# Designing a minibinder against a DUF924 protein

The target is a DUF924 domain-containing protein. Its site is mostly helical, with hydrophobic side chains lying among charged and polar ones.

Target sequence: MSSPRDILNFWFAEGMQTFRAAWFKRDDAFDAEIRQHFGNLVVPAREGALDAWAETPEGALALLLLLDQFPRNLFRGSPEAFASDAHARQVARRAVLERRHDLAMGTVARSFFYLPFEHGEAMEDQNLSVALFEGLRDDAASRAPGGTIDYAWRHWLVIHRFGRFPHRNKVLGRTDTPDETLYLARPDAGF

Starting binder: MIIDVERDGDNTVTIRLRDDDTGDLHVFTFYWDGNTLHIYVVVTSDDDDDDDDVVETHQTFRRRR

Predicted complex (target, then binder):
């Protein structure tokens, strides 16, 4: 059975503080590896069977990848990509705000504790997201244009304006408002 | 767009952000008080010359242990 260490060794194969393009750009080979090695954990994680992993910083990070990241790789174009987002936010709230497991990590790995909040469609979660990402501002890459802080504020602005992510509307069967249609025509829509 | 970032000690950050679509000014204060994160947001609406609407919200996230 795969462990938290196996997930972290895979996701951070190039080092815990090394960015990997496959995290945020579609990569079919990367997705296939996730399915092959960890696909059997995604539904158990969604159902709460792995919540005990969150007792340690490494276990919490691995669980958050299973809840918030892997579904996006495995279920592209499906509502299932988002199905465990609320659970991921619950795990992240405890891990970050109650336990400070995020502080055991360097900047790159730490950001994956905060991404569940960035993915939320509630302003409370978005406020929390930008507050936490702003804690990374000492890192030059994080505060640069196109860095993680910049992307956190971009998400905040979208939820502030629309109350939801318009780029999810098609996948979720939601009808665009006229303002969302204009937004979605922009080259930077959907991040 | 972010207009200004200001730090006060190790535990407080103030962000001033203008919403380019509405012209609203958002002032965020993020403050850790030990195990409690405080988020203050003050929004100033500048839609007419006589009345700037001010909306304030305060969220707290407290460590339970």
């Amino acid at each position: 059975m795969s462990s938290p260490r196996d997930i972290l060794n895979f996701w951070f194969a190039e080092g815990m503080q090394t960015f990997r393009a496959a995290w945020f750009k579609r990569d079919d080979a990367f997705d296939a590896e996730i399915r092959q090695h960890f696909g059997n954990l995604v539904v158990p994680a969604r159902e709460g069977a792995l919540d005990a992993w969150a007792e340690t910083p490494e276990g919490a990070l691995a669980l958050l990848l299973l809840l918030d990241q892997f579904p996006r790789n495995l279920f592209r174009g499906s509502p299932e990509a988002f199905a465990s987002d609320a659970h991921a936010r619950q795990v992240a709230r405890r891990a970050v705000l109650e336990r400070r497991h995020d502080l055991a990590m360097g900047t790159v790995a730490r950001s994956f504790f905060y991404l569940p909040f960035e993915h939320g469609e509630a302003m409370e979660d978005q406020n929390l997201s930008v507050a936490l990402f702003e804690g990374l501002r000492d890192d030059a890459a994080s505060r640069a244009p196109g860095g993680t802080i910049d992307y956190a504020w971009r998400h905040w602005l979208v939820i502030h304006r629309f109350g939801r992510f318009p780029h999810r509307n098609k996948v979720l069967g939601r009808t665009d408002t006229p303002d969302e249609t204009l937004y979605l025509a922009r080259p930077d829509a959907g991040f | 767009m972010i207009i200004d970032v200001e730090r006060d000690g190790d535990n407080t950050v103030t962000i001033r952000l203008r919403d380019d679509d509405t012209g609203d000014l958002h002032v965020f204060t993020f403050y850790w008080d030990g195990n409690t994160l405080h988020i203050y947001v003050v929004v100033t609406s500048d839609d007419d010359d006589d009345d700037d609407d001010v909306v304030e919200t305060h969220q707290t996230f407290r460590r339970r242990r």

The binder has 65 residues, so every residue numbered above 65 here belongs to the target. At the start, the binder's strands cover the target's Trp153 and Trp156 and the helix running from Glu124 to Glu134, while its tail reaches Glu98. Each variant is built on the best design so far, the incumbent, and compared with it. All structures and binding effects are computed, not measured, and may be mistaken.

## 1. Positions 13 and 15

Arginine in place of Val13 and valine in place of Ile15 on the binder: predicted binding is up against the starting design.

Val13 has no lasting contact, whereas arginine reaches far enough to hydrogen-bond to the backbone of Glu134, despite the like charge of nearby Arg137. The smaller Val15 keeps isoleucine's contacts with Glu134 and Trp153. The edits come together, so neither can claim the gain alone. Both are carried forward.

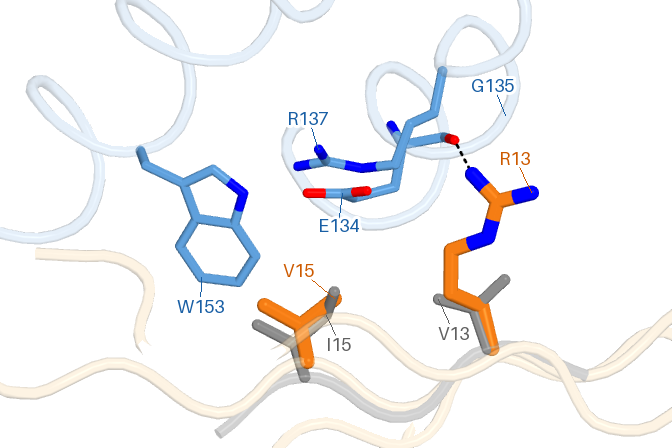
Arginine in place of Val13 and valine in place of Ile15 near Glu134, Arg137 and Trp153, with old side chains gray, new ones orange and target residues blue. Only one of the repeated predictions is pictured each time, with dashes for its possible hydrogen bonds; only those that persist from model to model count as bonds in the text.

## 2. Position 21

The predicted consequence of glutamine in place of Asp21 is strengthened binding.

This loop aspartate forms salt bridges with Arg161 and Arg186, while neutral glutamine only grazes Arg161. Elsewhere, Asp19 gains a hydrogen bond to His160 and Arg13 settles against Arg137. Exposed salt bridges can be worth little because water competes for both partners, which may explain why these are dispensable. Gln21 joins the incumbent.

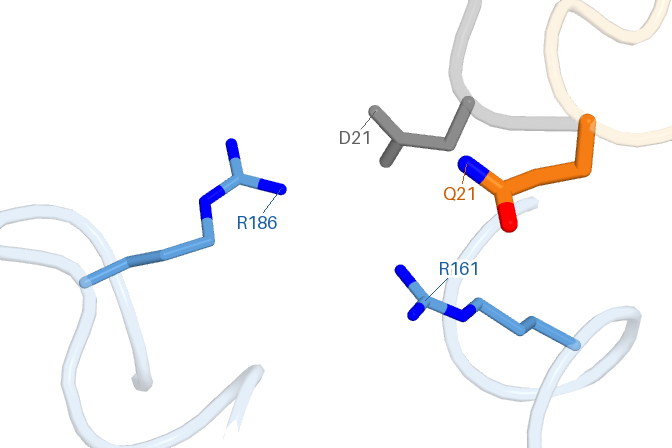
Glutamine in place of Asp21, with the target's Arg161 and Arg186.

## 3. Position 26

With phenylalanine in place of His26, the modelled binding is weaker than the incumbent's.

Histidine rests on Trp156, and phenylalanine extends that contact to Leu157 and His160. However, Asp19 loses its hydrogen bond to His160, and Arg63 moves near the like-charged Arg100. These changes may offset the wider hydrophobic contact. His26 stays.

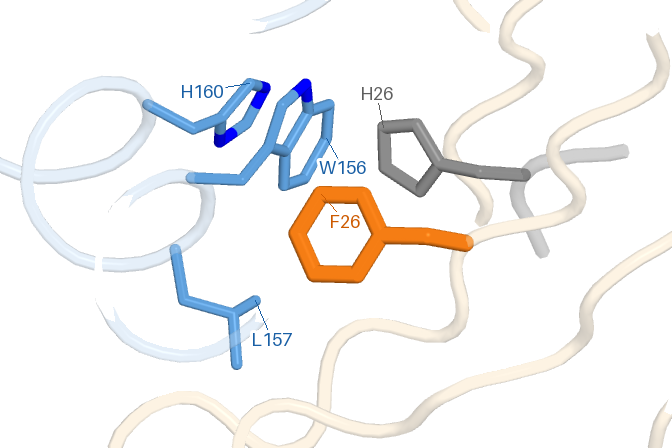
Phenylalanine in place of His26, beside Trp156, Leu157 and His160.

## 4. Position 39

The next variant has phenylalanine in place of Ile39, and its predicted affinity falls sharply relative to the incumbent.

Isoleucine, on the fourth strand, fits against Asn127, Leu128 and Ala131. The ring meets Asn127 and Val130 instead, the binder shifts on the target, and Phe30 loses Val130. A likely reading is that this spot suits a compact, branched side chain and cannot house a rigid ring. The edit is dropped.

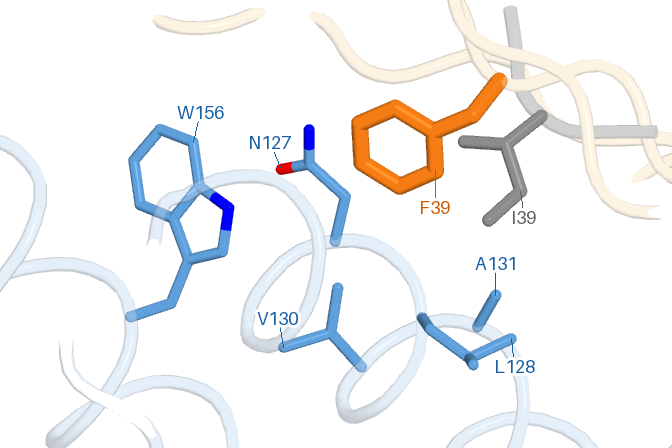
Phenylalanine in place of Ile39, with Asn127, Leu128, Val130 and Ala131.

## 5. Position 13

Set against the incumbent, the variant with tyrosine in place of Arg13 is expected to bind far more weakly.

Arginine lies along Glu134 and Arg137 and hydrogen-bonds to the Glu134 backbone. Tyrosine merely brushes both residues, and farther off Gln59 loses its bond to the Glu124 backbone. Arginine's flexible reach and hydrogen bonding seem to outweigh any repulsion from Arg137, and it is retained.

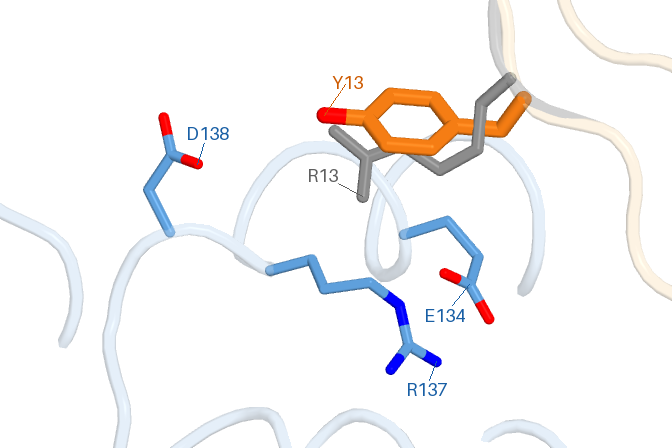
Tyrosine in place of Arg13, near Glu134, Arg137 and Asp138.

## 6. Position 2

Carrying glutamine in place of Ile2, the modelled complex appears about as stable as the incumbent's.

Glutamine gives up isoleucine's contact with Trp153, but the binder's Met1 and Ile3 move onto that ring, and Met1 also reaches Leu157. These hydrophobic neighbors probably make up the loss. With no clear gain, Ile2 remains.

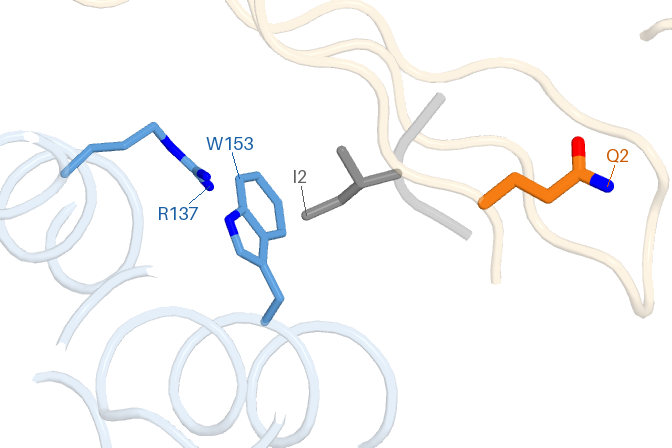
Glutamine in place of Ile2, with Arg137 and Trp153.

## 7. Positions 2 and 15

Leucine in place of Ile2 and isoleucine in place of Val15: computed binding is down against the incumbent.

Leu2 makes no steady contact with Trp153. Ile15 touches Glu134 and Trp153 just as valine does, but Arg13 no longer lies against Glu134 and Arg137. Since position 2 tolerates glutamine, one possibility is that the larger Ile15 disturbs Arg13, though the pair does not isolate this. Neither edit is kept.

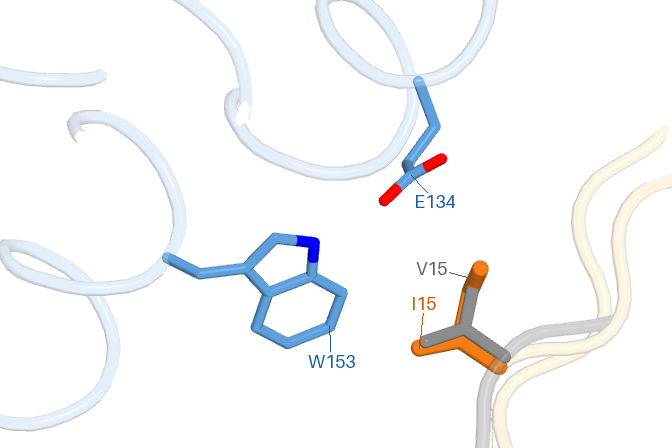
Isoleucine in place of Val15, beside Glu134 and Trp153.

## 8. Positions 15 and 30

Asparagine in place of Val15, together with arginine in place of Phe30, is predicted to weaken binding.

Asn15 keeps valine's contacts and adds a hydrogen bond to Glu134. Phe30 spans Val130, Ala131, Glu134 and Trp153, whereas arginine holds only Ala131, touching it and bonding to its backbone. The new hydrogen bonds probably fail to repay the lost hydrophobic cover, although the blame cannot be divided. The incumbent stands.

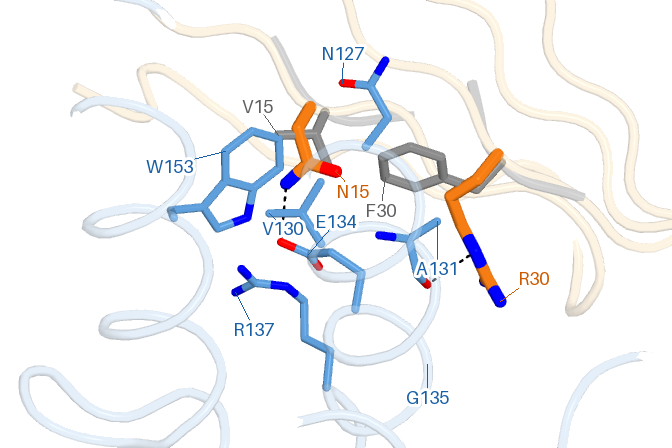
Asparagine in place of Val15 and arginine in place of Phe30, among Val130, Ala131, Glu134 and Trp153.

## 9. Position 37

For the variant with valine in place of Leu37, predicted binding is weaker than that of the incumbent.

Leucine reaches from the fourth strand to Leu97, and valine, one carbon shorter, does not. The binder also changes position, and Asp19 loses its bond to His160. Leucine's length may help seat this side of the binder, and Leu37 stays.

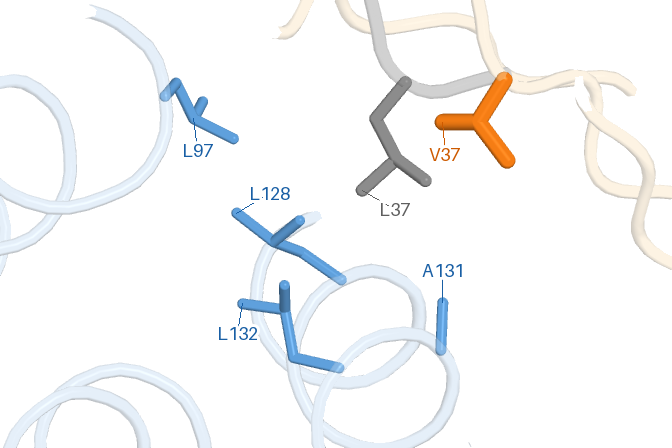
Valine in place of Leu37, with Leu97, Leu128, Ala131 and Leu132.

## 10. Positions 43 and 64

This variant has threonine in place of both Val43 and Arg64, and its computed affinity increases relative to the incumbent.

Neither old residue holds a steady contact at this stage. Thr43 just reaches His160, while Thr64, in the tail, forms a backbone-to-backbone hydrogen bond with Leu97. That bond uses no side chain, so threonine may help by changing how the tail lies. Arg13 also gains a salt bridge with Glu134, and Gln21 a hydrogen bond to Arg161. Both edits are carried forward and share the credit.

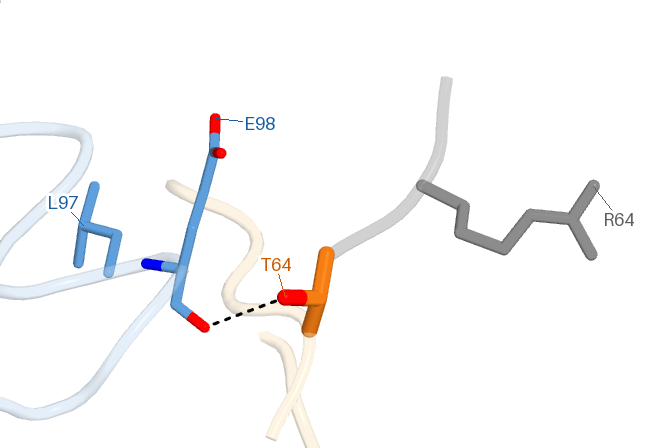
Threonine in place of Arg64 near Leu97 and Glu98, with the old binder laid onto the new pose.

## 11. Position 59

With arginine in place of Gln59, the variant is expected to bind less tightly than the incumbent.

Glutamine, on the fifth strand, leans on Glu124 and hydrogen-bonds to Asn127. Arginine might seem a natural partner for the glutamate, yet it finds no stable contact at all. A shorter, neutral polar group appears better matched to this spot, and Gln59 is retained.

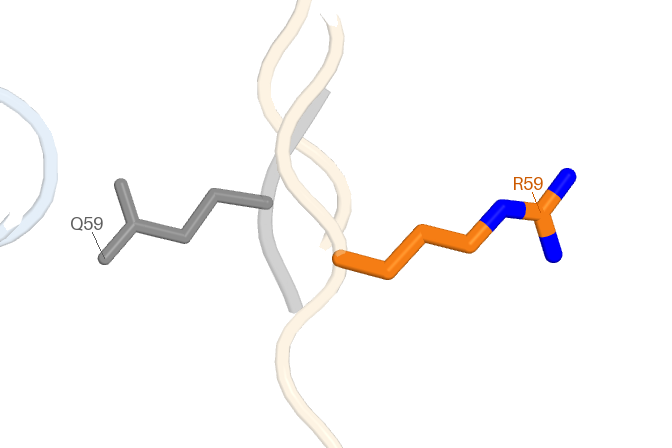
Arginine in place of Gln59, with the old binder laid onto the new pose and no target residue near enough to draw.

## 12. Positions 26 and 59

Carrying isoleucine in place of His26 and histidine in place of Gln59, the predicted complex appears less stable than the incumbent's.

Ile26 keeps Trp156 but loses His160. His59 preserves the contact with Glu124 and the hydrogen bond to Asn127. In the tail, Arg63 and Thr64 both let go of Leu97. The losses at His160 and Leu97 may explain the decline, but neither edit can be singled out. Both are dropped.

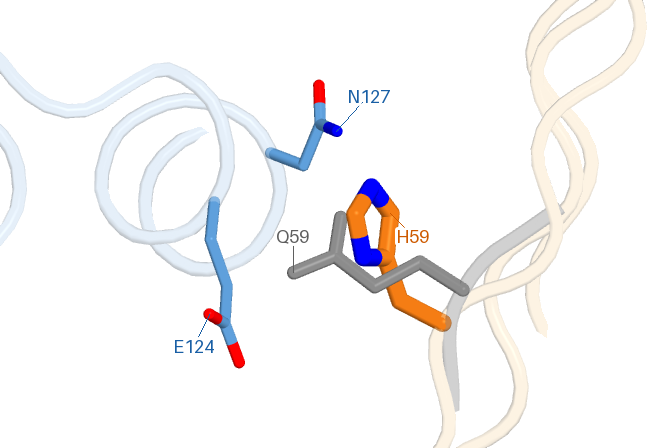
Histidine in place of Gln59, beside Glu124 and Asn127.

## 13. Position 28

Valine in place of Phe28 on the binder: modelled binding is up against the incumbent.

Phe28, on the third strand, touches Asn127, Val130, Ala131 and Trp153. Valine touches only Trp153 and Trp156, but Phe30 now reaches Val130 and Trp153, and Thr43 sits more firmly against His160. Removing one ring plausibly leaves room for its neighbor to fit better. Val28 enters the incumbent.

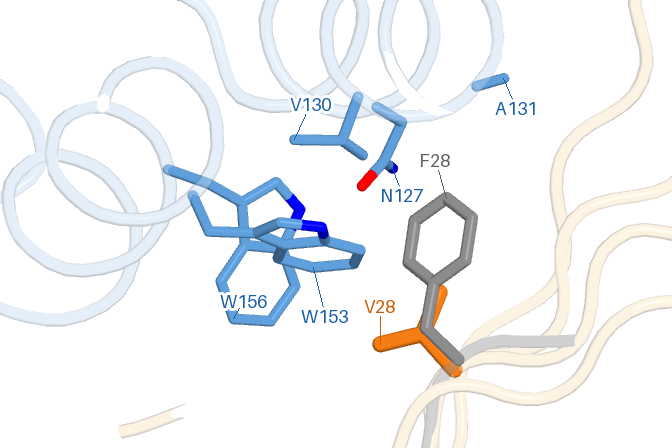
Valine in place of Phe28, among Asn127, Val130, Ala131, Trp153 and Trp156.

## 14. Positions 26 and 59

The predicted consequence of phenylalanine in place of His26 and threonine in place of Gln59 is roughly preserved binding.

Phe26 adds Leu157 to histidine's contacts with Trp156 and His160, while Thr43 loses His160. Thr59 keeps the hydrogen bond to Asn127 but gives up Glu124. Phe26 alone lowers predicted binding in variant 3, so either Thr59 or the edits adopted since may compensate. The incumbent is unchanged.

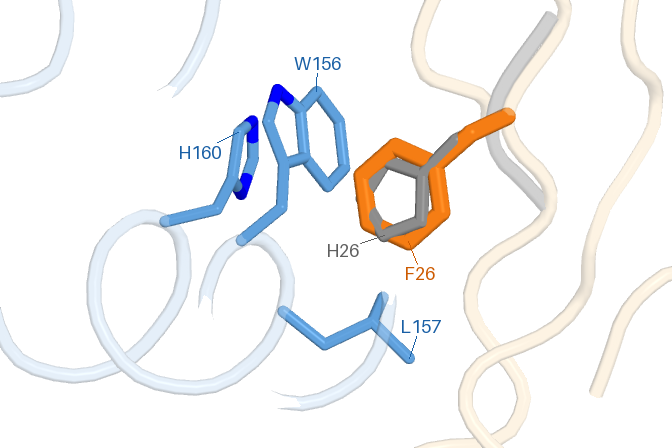
Phenylalanine in place of His26, with Trp156, Leu157 and His160.

## 15. Position 41

With tryptophan in place of Val41, computed binding is weaker than the incumbent's.

Valine touches Trp156. The large indole keeps that contact and adds Met123 and Asn127, but Gln59 loses its hydrogen bond to the Glu124 backbone. The extra bulk may disturb the polar contacts next door. Val41 stays.

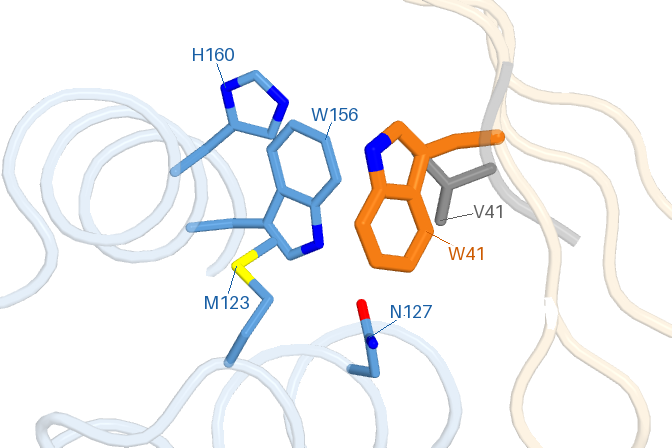
Tryptophan in place of Val41, near Met123, Asn127 and Trp156.

## What this target wants

The best design overall is variant 13, predicted to bind far better than the start, with a confidently modelled interface. It carries Arg13, Val15, Gln21, Val28, Thr43 and Thr64.

Final binder: MIIDVERDGDNTRTVRLRDDQTGDLHVVTFYWDGNTLHIYVVTTSDDDDDDDDVVETHQTFRRTR

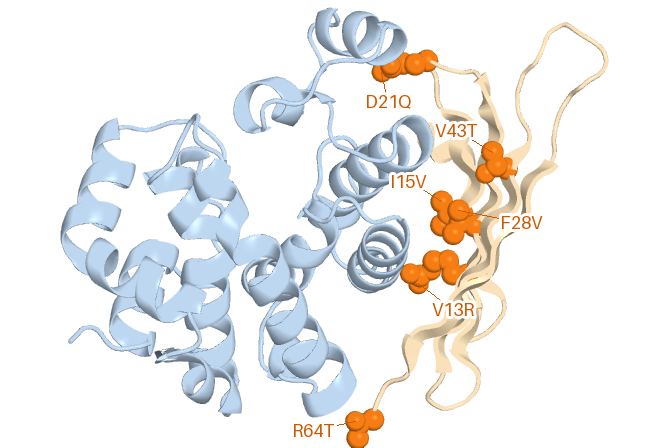
The whole final complex, with the target pale blue, the binder pale orange and side chains that differ from the start as orange spheres.

The predictions favor a hydrophobic center of modest side chains. Val15, Leu17, Val28 and Val41 cover the target's Trp153 and Trp156, while the ring of Phe30 lies across Val130, Ala131 and Trp153. Position 39 favors compact isoleucine, and position 37 leucine over valine.

Around that center, the predictions favor polar groups that reach their partners: arginine at 13 for Glu134, neutral glutamine at 21 for Arg161, and an uncharged hydrogen-bonding side chain at 59 for Asn127. His26 and Thr43 meet His160, and the tail's backbone holds Leu97.

They argue against large rings at 13, 28, 39 and 41, arginine at 59, and making 15 and 30 polar together. On this surface, touching more target residues does not reliably improve predicted binding, so each edit is best judged with its effect on its neighbors in view.